Engineer: The target is a bacterial pyridoxamine 5'-phosphate oxidase N-terminal domain-containing protein: MMNEQVKKILENNLWEAATVCSKGFPNVVPVGFKAVLDDGRLAIGDVFLKQTLENIEANHRIAISAFDPKTTEGYQIKGRADYVTDGPVVEKFKALAEELFHGACTTKGAVIITPEKIVVTTPGPDNKKILPLE

The starting design is an antibody Fv: VH: QVQLKQSDAELVKPGASVKISCKASGYTVNDIFIHWVKQKPEQGLDWIGYILNDFNMLKYNEKFKDKVTLTADKSSSTASMHLNSLTSEDSAVYFCKRFRDGQDYWGQGTTLTVSS VL: DILMTQSHKFMSTSVGDRVSITCKASQDVSNAFAWYQQKPGRSPKVLIYSASTRATGVPDRFTGSGSGTDFTLTISNVQSEDLTDYFCQQFVHRQPTFGVGTKLELK

Backbone model:
Amino acid sequence: MMNEQVKKILENNLWEAATVCSKGFPNVVPVGFKAVLDDGRLAIGDVFLKQTLENIEANHRIAISAFDPKTTEGYQIKGRADYVTDGPVVEKFKALAEELFHGACTTKGAVIITPEKIVVTTPGPDNKKILPLE
Amino acid sequence: QVQLKQSDAELVKPGASVKISCKASGYTVNDIFIHWVKQKPEQGLDWIGYILNDFNMLKYNEKFKDKVTLTADKSSSTASMHLNSLTSEDSAVYFCKRFRDGQDYWGQGTTLTVSS
Amino acid sequence: DILMTQSHKFMSTSVGDRVSITCKASQDVSNAFAWYQQKPGRSPKVLIYSASTRATGVPDRFTGSGSGTDFTLTISNVQSEDLTDYFCQQFVHRQPTFGVGTKLELK
Repeated sequence: MMNEQVKKILENNLWEAATVCSKGFPNVVPVGFKAVLDDGRLAIGDVFLKQTLENIEANHRIAISAFDPKTTEGYQIKGRADYVTDGPVVEKFKALAEELFHGACTTKGAVIITPEKIVVTTPGPDNKKILPLE
Repeated sequence: QVQLKQSDAELVKPGASVKISCKASGYTVNDIFIHWVKQKPEQGLDWIGYILNDFNMLKYNEKFKDKVTLTADKSSSTASMHLNSLTSEDSAVYFCKRFRDGQDYWGQGTTLTVSS
Repeated sequence: DILMTQSHKFMSTSVGDRVSITCKASQDVSNAFAWYQQKPGRSPKVLIYSASTRATGVPDRFTGSGSGTDFTLTISNVQSEDLTDYFCQQFVHRQPTFGVGTKLELK
């Protein structure tokens, strides 16, 4: 399980989502439709994803970067990404889109991220430390 | 069907803190998704922020981020707004609201008066 | 921040007339746009969302049009209960913002 400080940074800050295509070319996009799930997985609502989804479908790899711009505290979460088009997470993102956009756009699905590695990116003595997932 | 009932009007001194509550009823899903809006007399509306308890998502208008704390208690279906360090500029009517199924729902408003 | 400008703070009309209230966004908001009505002492009520979709229970005399930056609320056959305040709102990726309102008064 993700420790509470990592969860706090992820919940309170924008994420940059990095993926790679089959030829190894990176893609990085900012993501605001995002959540930390109760079981420690991460989720991204699909409103405008294109290249990110193509990359995930090809290799299931993703990295998430988030940091607090005031304190510079930050983490990188690397893991497996799977795309789903139904279920309770997708329905929650659809509800969020309805509340925010009043039907102007909606969520087609969600990227579910299973963390495999959490790296401290905070400048200082803990930089590059790998955090336990338990 | 959906009803949002807000706490009563408050008269408070400058420097104090206050909590305004918004209780949701009339629907079968216990998710709390509430926007908060400020309206001063003869003025427009200012969006304060929202809370979605189920995803632990919060969003604040930067104008209010140091003034306001939003919380939600799913067991009581209640969203709350805490305002700190009150000044006369905080005197206003505060509304909670949500939008669902092509219709919005607003609380009745809570009048906050900050007076010495 | 996206500024929502309602060019007329007050507009005069008569019962039975057709009136159009305008709102301009400082940036393209596509159709992430709503119109609200507020009667004195009451909470606001959405009339139109997604720029042109009437909310549940809103009479057919209310019509929303426009997209991008220029939006119009048209009230045909104005009724006495329509002589109140109207606000526009955008809700694109940035924080939602409202216009300052237009008060519709009896001519």

How does it sit?

Analyst: Binder residues are marked HC or LC for heavy or light chain and numbered sequentially along each; unmarked residues are the target's. The HC loops lie along a helix bearing Lys92, Leu96, Glu98, Glu99 and Leu100, while the LC meets Phe101 and the following loop at His102 and Ala104. Every structure here is computed, as is every verdict on whether binding rises, falls or holds; none is measured.

Engineer: What does HC Arg98 to Asn do? The arginine forms a salt bridge with Glu99.

Analyst: It is expected to reduce affinity, and no reliable pose emerges. Short, neutral asparagine probably cannot replace that charge pairing.

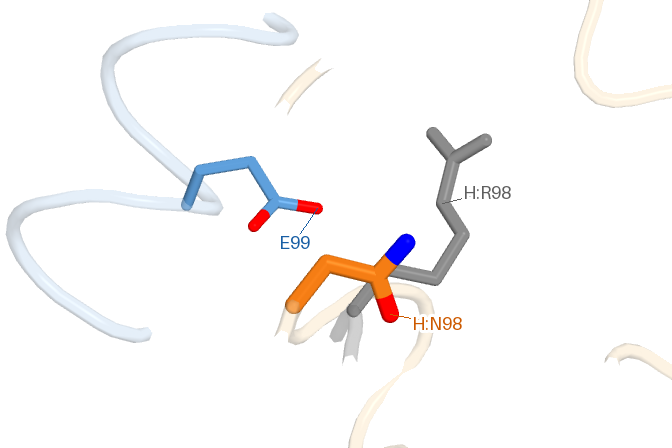
HC Arg98 to Asn near Glu99, with the old side chain gray, the new one orange and the target blue. Here and below, any dashes link polar atoms that lie close in one sampled model; the text follows the consensus of the predictions, so the two can differ.

Engineer: Take HC Phe55 to His, LC Asn31 to Leu and LC Ser50 to Asp. HC Phe55 rests against Ala35, Val89, Lys92 and Phe93, LC Asn31 touches Ala104, and LC Ser50 hydrogen-bonds to the His102 backbone.

Analyst: Together they are expected to reduce affinity. The variant's placement is uncertain. Polar histidine may suit that greasy patch poorly, but any of the swaps could be responsible.

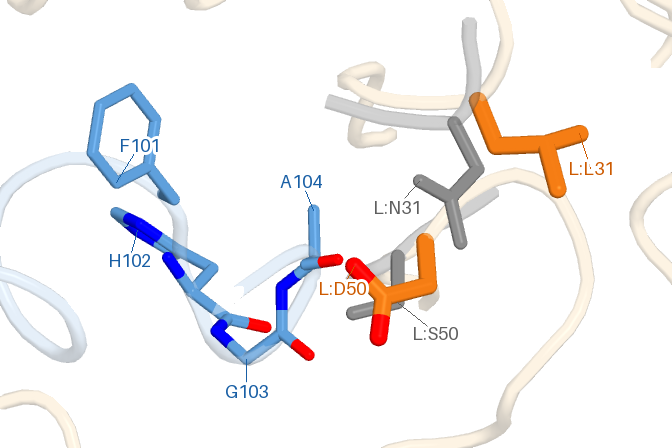
LC Ser50 to Asp and LC Asn31 to Leu, overlaid on the earlier pose beside His102 and Ala104.

Engineer: And HC Tyr50 to Phe, whose ring lies on Leu96 and Leu100?

Analyst: Affinity is expected to stay about the same, so tyrosine remains. Phenylalanine covers both leucines, suggesting the ring does the work. Elsewhere, HC Asp31 loses its salt bridge to Lys92.

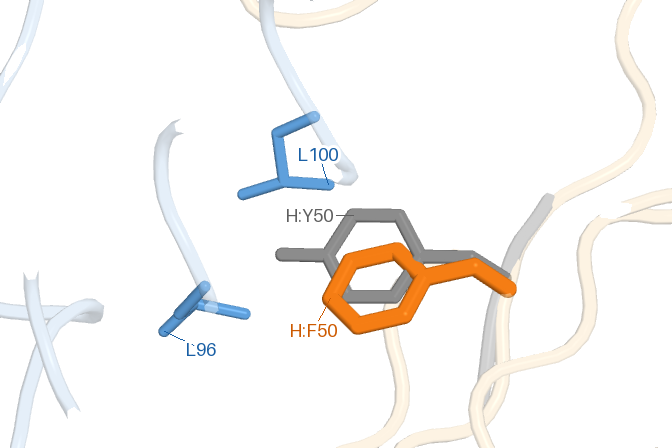
HC Tyr50 to Phe by Leu96 and Leu100, with the old binder overlaid on the new pose.

Engineer: What about HC Asp54 to Arg, LC Ala32 to Gly and LC Phe91 to Gly? Respectively, they pair with Lys92, graze Ala104, and press against Phe101 and His102.

Analyst: This set is expected to reduce affinity and yields no dependable pose. Arginine would put positive charge beside a lysine, and the glycines strip away packing surface; either could hurt.

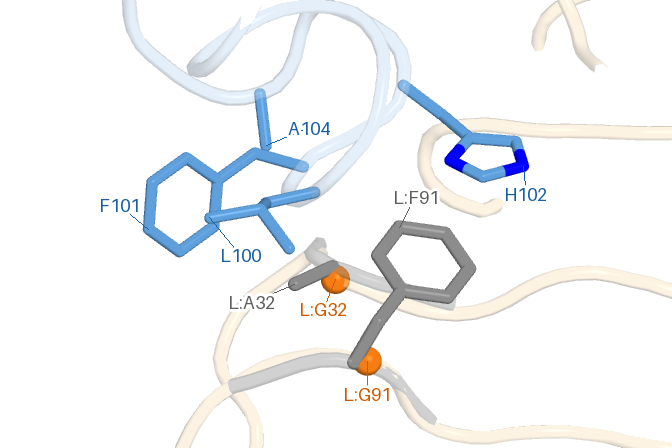
LC Phe91 to Gly and LC Ala32 to Gly, overlaid on the earlier pose near Phe101, His102 and Ala104.

Engineer: Consider HC Phe99 to Leu, LC Ser50 to Thr and LC His93 to Val. HC Phe99 lies against Glu98 and His102, its backbone bonded to Glu99. LC Ser50 bonds to His102's backbone, and LC His93 has no stable contact.

Analyst: Reduced affinity is expected, with the binding geometry unresolved. Losing the flat ring against His102 is one plausible cause, though untested alone.

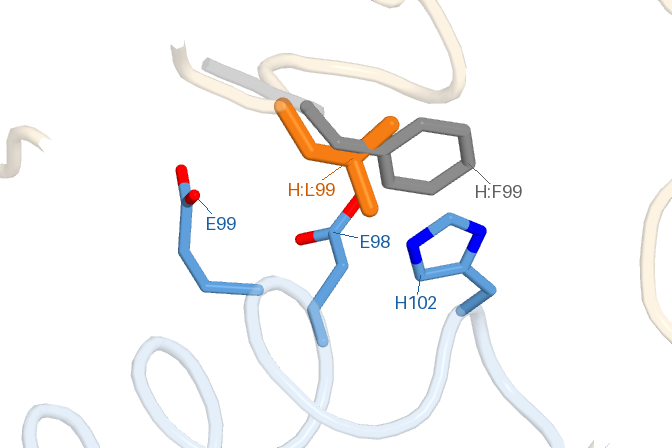
HC Phe99 to Leu beside Glu98, Glu99 and His102.

Engineer: How about HC Leu52 to Tyr with LC Ser50 to Ala? The leucine has no lasting hold on the target, while the serine has that backbone bond.

Analyst: The pair is expected to enhance affinity and becomes the working design. HC Tyr52 hydrogen-bonds to the Lys92 backbone and lies against Leu96. LC Ala50 only brushes His102 and Gly103, and the HC Asp31 bridge to Lys92 disappears. Tyrosine's added reach may outweigh those losses, though the swaps aren't separated.

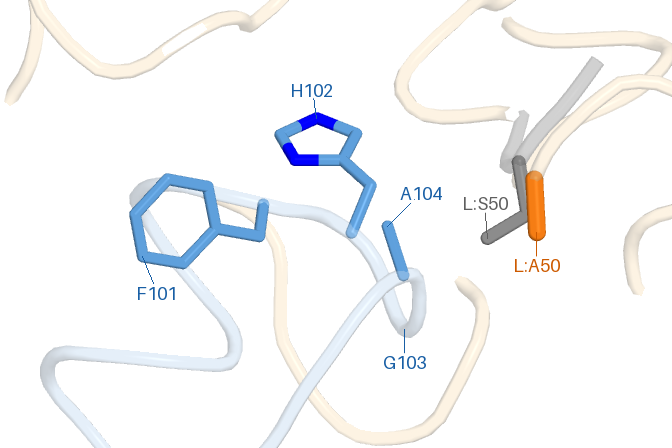
LC Ser50 to Ala beside His102 and Gly103.

Engineer: What does HC Tyr50 to Phe do in this setting, where the tyrosine rests only on Leu100?

Analyst: Here it is expected to enhance affinity, and it is kept. The ring meets both Leu96 and Leu100, and HC Lys97 gains a hydrogen bond to His102. Earlier, tyrosine already covered both leucines; now there is a contact to recover, which may explain the difference.

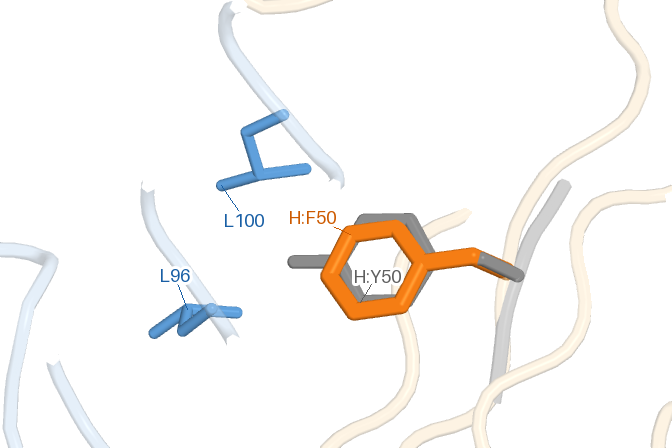
HC Tyr50 to Phe against Leu96 and Leu100.

Engineer: Take HC Tyr52 to Asn with HC Phe99 to Tyr. The first holds Lys92's backbone and Leu96; the second touches Glu98, Glu99 and His102.

Analyst: They are expected to reduce affinity sharply. HC Asn52 scarcely reaches Leu96 and makes no bond to Lys92. HC Tyr99 gains a hydrogen bond to Glu98, but the HC His35 bond to Glu99's backbone, the HC Lys97 bond to His102 and LC Phe91's contact with Leu100 all go. The new bond seems poor compensation.

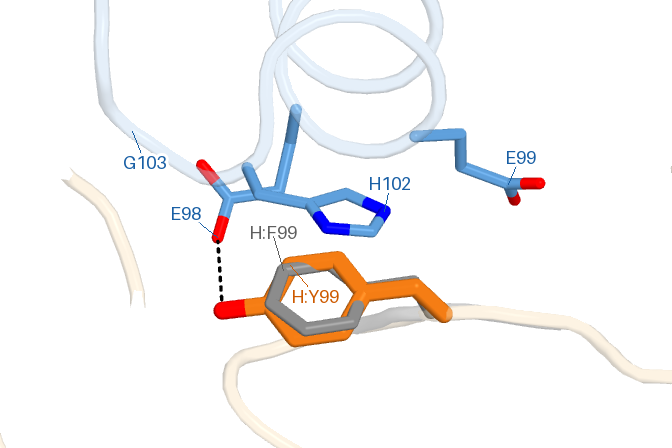
HC Phe99 to Tyr among Glu98, Glu99 and His102.

Engineer: And HC Phe99 to Trp alone, at that same spot by Glu98 and His102?

Analyst: That is expected to reduce affinity. Tryptophan keeps the old contacts and hydrogen-bonds to Glu98, while HC Phe33 picks up Ala95. However, HC His35 lets go of Glu99's backbone, and HC Asn56 of Glu11. The larger ring may shift the surrounding fit.

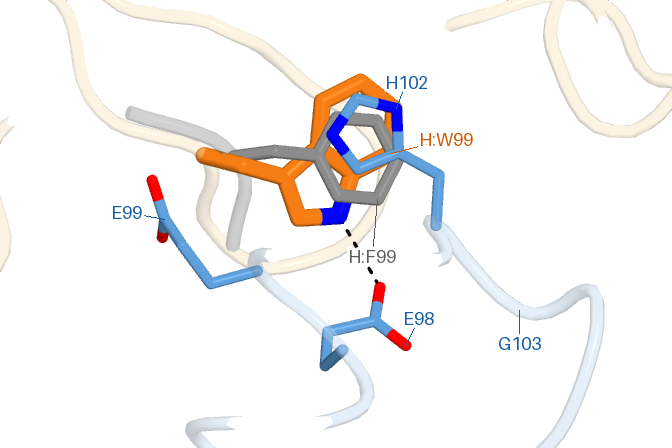
HC Phe99 to Trp among Glu98, Glu99 and His102.

Engineer: What about HC Phe50 to Asn, HC Phe55 to Asn and HC Arg98 to Tyr? These cover, in turn, the leucines, the patch of Ala35, Lys92 and Phe93, and the charge of Glu99.

Analyst: A large reduction in affinity is expected, and the variant finds no credible pose. Removing hydrophobic rings and a salt bridge together probably leaves too little anchorage.

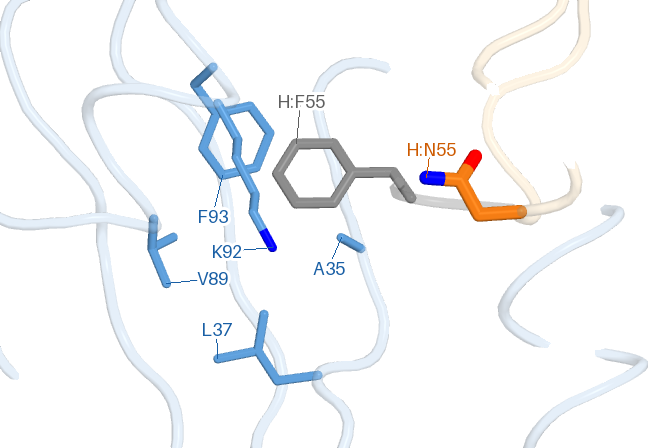
HC Phe55 to Asn, overlaid on the earlier pose near Ala35, Lys92 and Phe93.

Engineer: Consider HC Leu58 to Arg, HC Gly102 to Lys and LC Val92 to Ala. The glycine skims Glu98; the others make no consistent contact.

Analyst: These are expected to enhance affinity, and all join the working design. HC Lys102 makes a backbone hydrogen bond with Glu98, and HC Arg100 settles against Glu99. HC Arg58 and LC Ala92 remain unengaged. Extra positive charge may suit this acidic stretch, but no single swap can take the credit.

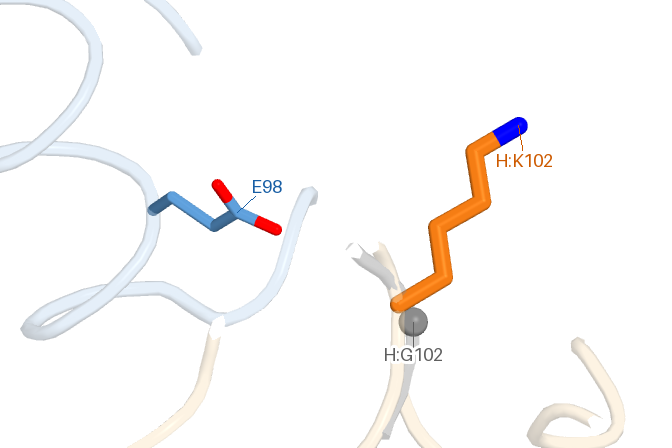
HC Gly102 to Lys beside Glu98.

Engineer: How about HC Phe50 to Leu, HC Phe55 to Met and HC Asp101 to Gly? The rings sit as before; the aspartate has a backbone bond with Glu98, despite their like charges.

Analyst: The combination is expected to reduce affinity greatly. HC Leu50 hardly reaches Leu100, and HC Met55 keeps Lys92 and Phe93 but misses Ala35. HC Gly101 retains the backbone bond, yet HC Arg100 loses its packing and salt bridge with Glu99, and HC Lys102 its bond to Glu98. Thinner packing or a looser loop could outweigh the relief from repulsion.

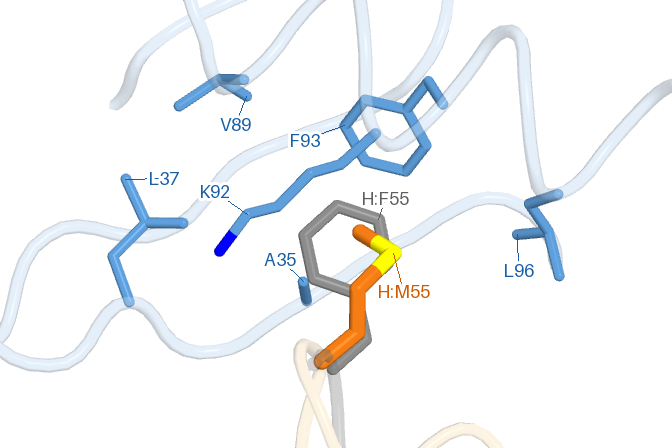
HC Phe55 to Met near Ala35, Lys92 and Phe93.

Engineer: And LC Arg94 to Asn, where the arginine has no regular target partner?

Analyst: It is expected to leave affinity essentially unchanged and isn't adopted. Asparagine finds no partner either, and HC Arg100's lost packing against Glu99 appears to cost little.

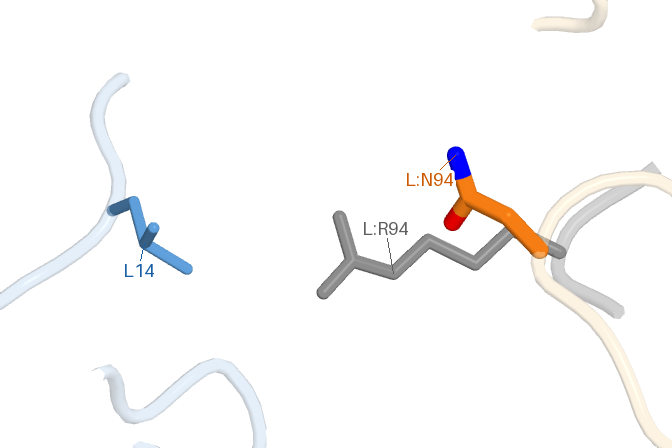
LC Arg94 to Asn, shown with Leu14.

Engineer: Take HC Ile34 to Ala, HC Asp54 to Glu and LC Tyr49 to Thr. The isoleucine makes no firm contact, the aspartate now touches Lys92 without a salt bridge, and the framework tyrosine leans on His102.

Analyst: Enhanced affinity is expected, so the working design takes all three. HC Glu54 restores the bridge to Lys92, plausibly through its longer reach. LC Thr49 still touches His102 and adds a hydrogen bond to it. HC Ala34 stays unengaged, and LC Asn31 leaves Ala104. The polar gains are likely contributors, though neither is isolated.

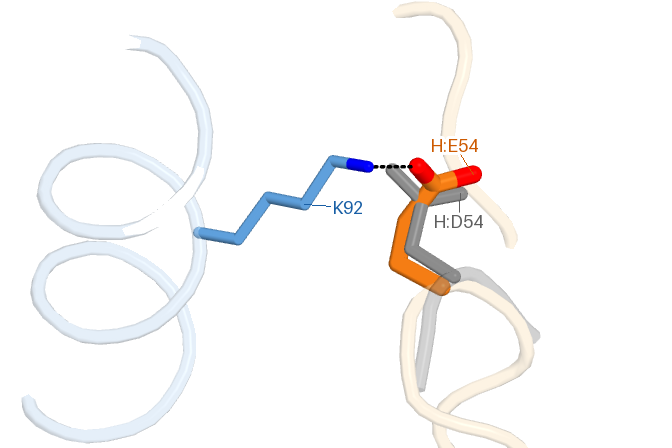
HC Asp54 to Glu beside Lys92.

Engineer: What does HC Tyr52 to Met do alone? The tyrosine still bonds to Lys92's backbone and covers Leu96.

Analyst: It is expected to reduce affinity steeply. Methionine touches both residues but lacks the hydrogen bond, and HC Arg100 loses its bridge to Glu99. Hydrophobic contact alone seems insufficient; the rigid ring and its hydroxyl probably help seat the binder.

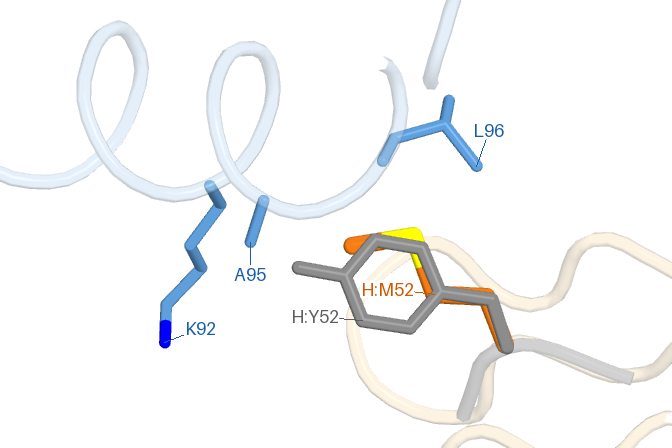
HC Tyr52 to Met near Lys92, Ala95 and Leu96.

Engineer: And HC Tyr52 to Met together with HC Asp31 to Phe and HC Phe99 to Glu? HC Asp31 currently has no stable partner; the two rings keep their usual contacts.

Analyst: This variant is expected to reduce affinity markedly. HC Met52 retains only Leu96, and HC Arg100's bridge breaks again. HC Phe31 reaches Ala95, HC Glu99 hydrogen-bonds to His102, LC Ala50 and LC Phe91 meet Ala104, and LC Thr49 shifts its bond to His102's backbone. The methionine could account for much of the drop, and another acid near the target's glutamates may add repulsion.

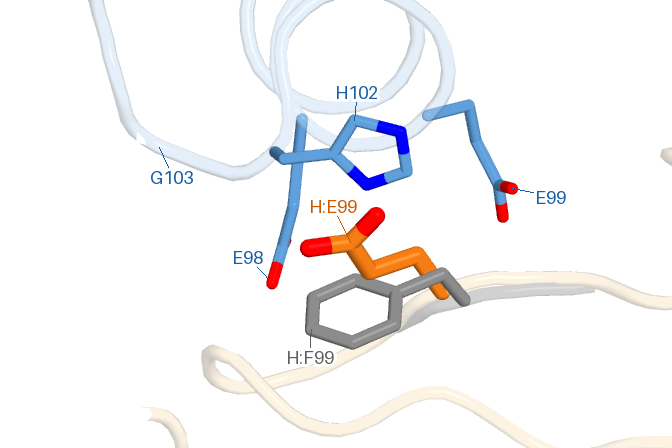
HC Phe99 to Glu among Glu98, Glu99 and His102.

Engineer: Which design comes out best overall?

Analyst: The working design carrying HC Ala34, Phe50, Tyr52, Glu54, Arg58 and Lys102, with LC Thr49, Ala50 and Ala92. It is expected to enhance affinity greatly over the start, and its modelled interface is confident: VH: QVQLKQSDAELVKPGASVKISCKASGYTVNDIFAHWVKQKPEQGLDWIGFIYNEFNMRKYNEKFKDKVTLTADKSSSTASMHLNSLTSEDSAVYFCKRFRDKQDYWGQGTTLTVSS VL: DILMTQSHKFMSTSVGDRVSITCKASQDVSNAFAWYQQKPGRSPKVLITAASTRATGVPDRFTGSGSGTDFTLTISNVQSEDLTDYFCQQFAHRQPTFGVGTKLELK

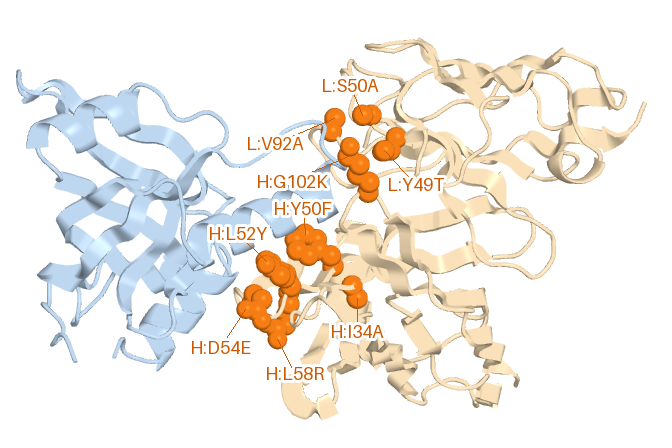
The whole final complex, with the target pale blue, the binder pale orange and changed side chains as orange spheres.

Engineer: So what does this target want from a binder?

Analyst: The predictions favor aromatic rings along its helix: HC Phe50 over Leu96 and Leu100, HC Tyr52 bonding to Lys92's backbone, and HC Phe99 between Glu98 and His102. They also favor matched charges, with HC Arg98 and HC Arg100 facing Glu99 and an acid at HC 54 facing Lys92. HC Phe55 by Ala35 and Phe93, and LC Phe91 and LC Thr49 at His102, complete the interface, though evidence for these and the acid comes only from combined swaps.

They argue against trading those rings for smaller or flexible side chains, enlarging HC Phe99 to tryptophan, or removing the charge of HC Arg98. A new hydrogen bond offers little predicted benefit when established contacts are lost to make it.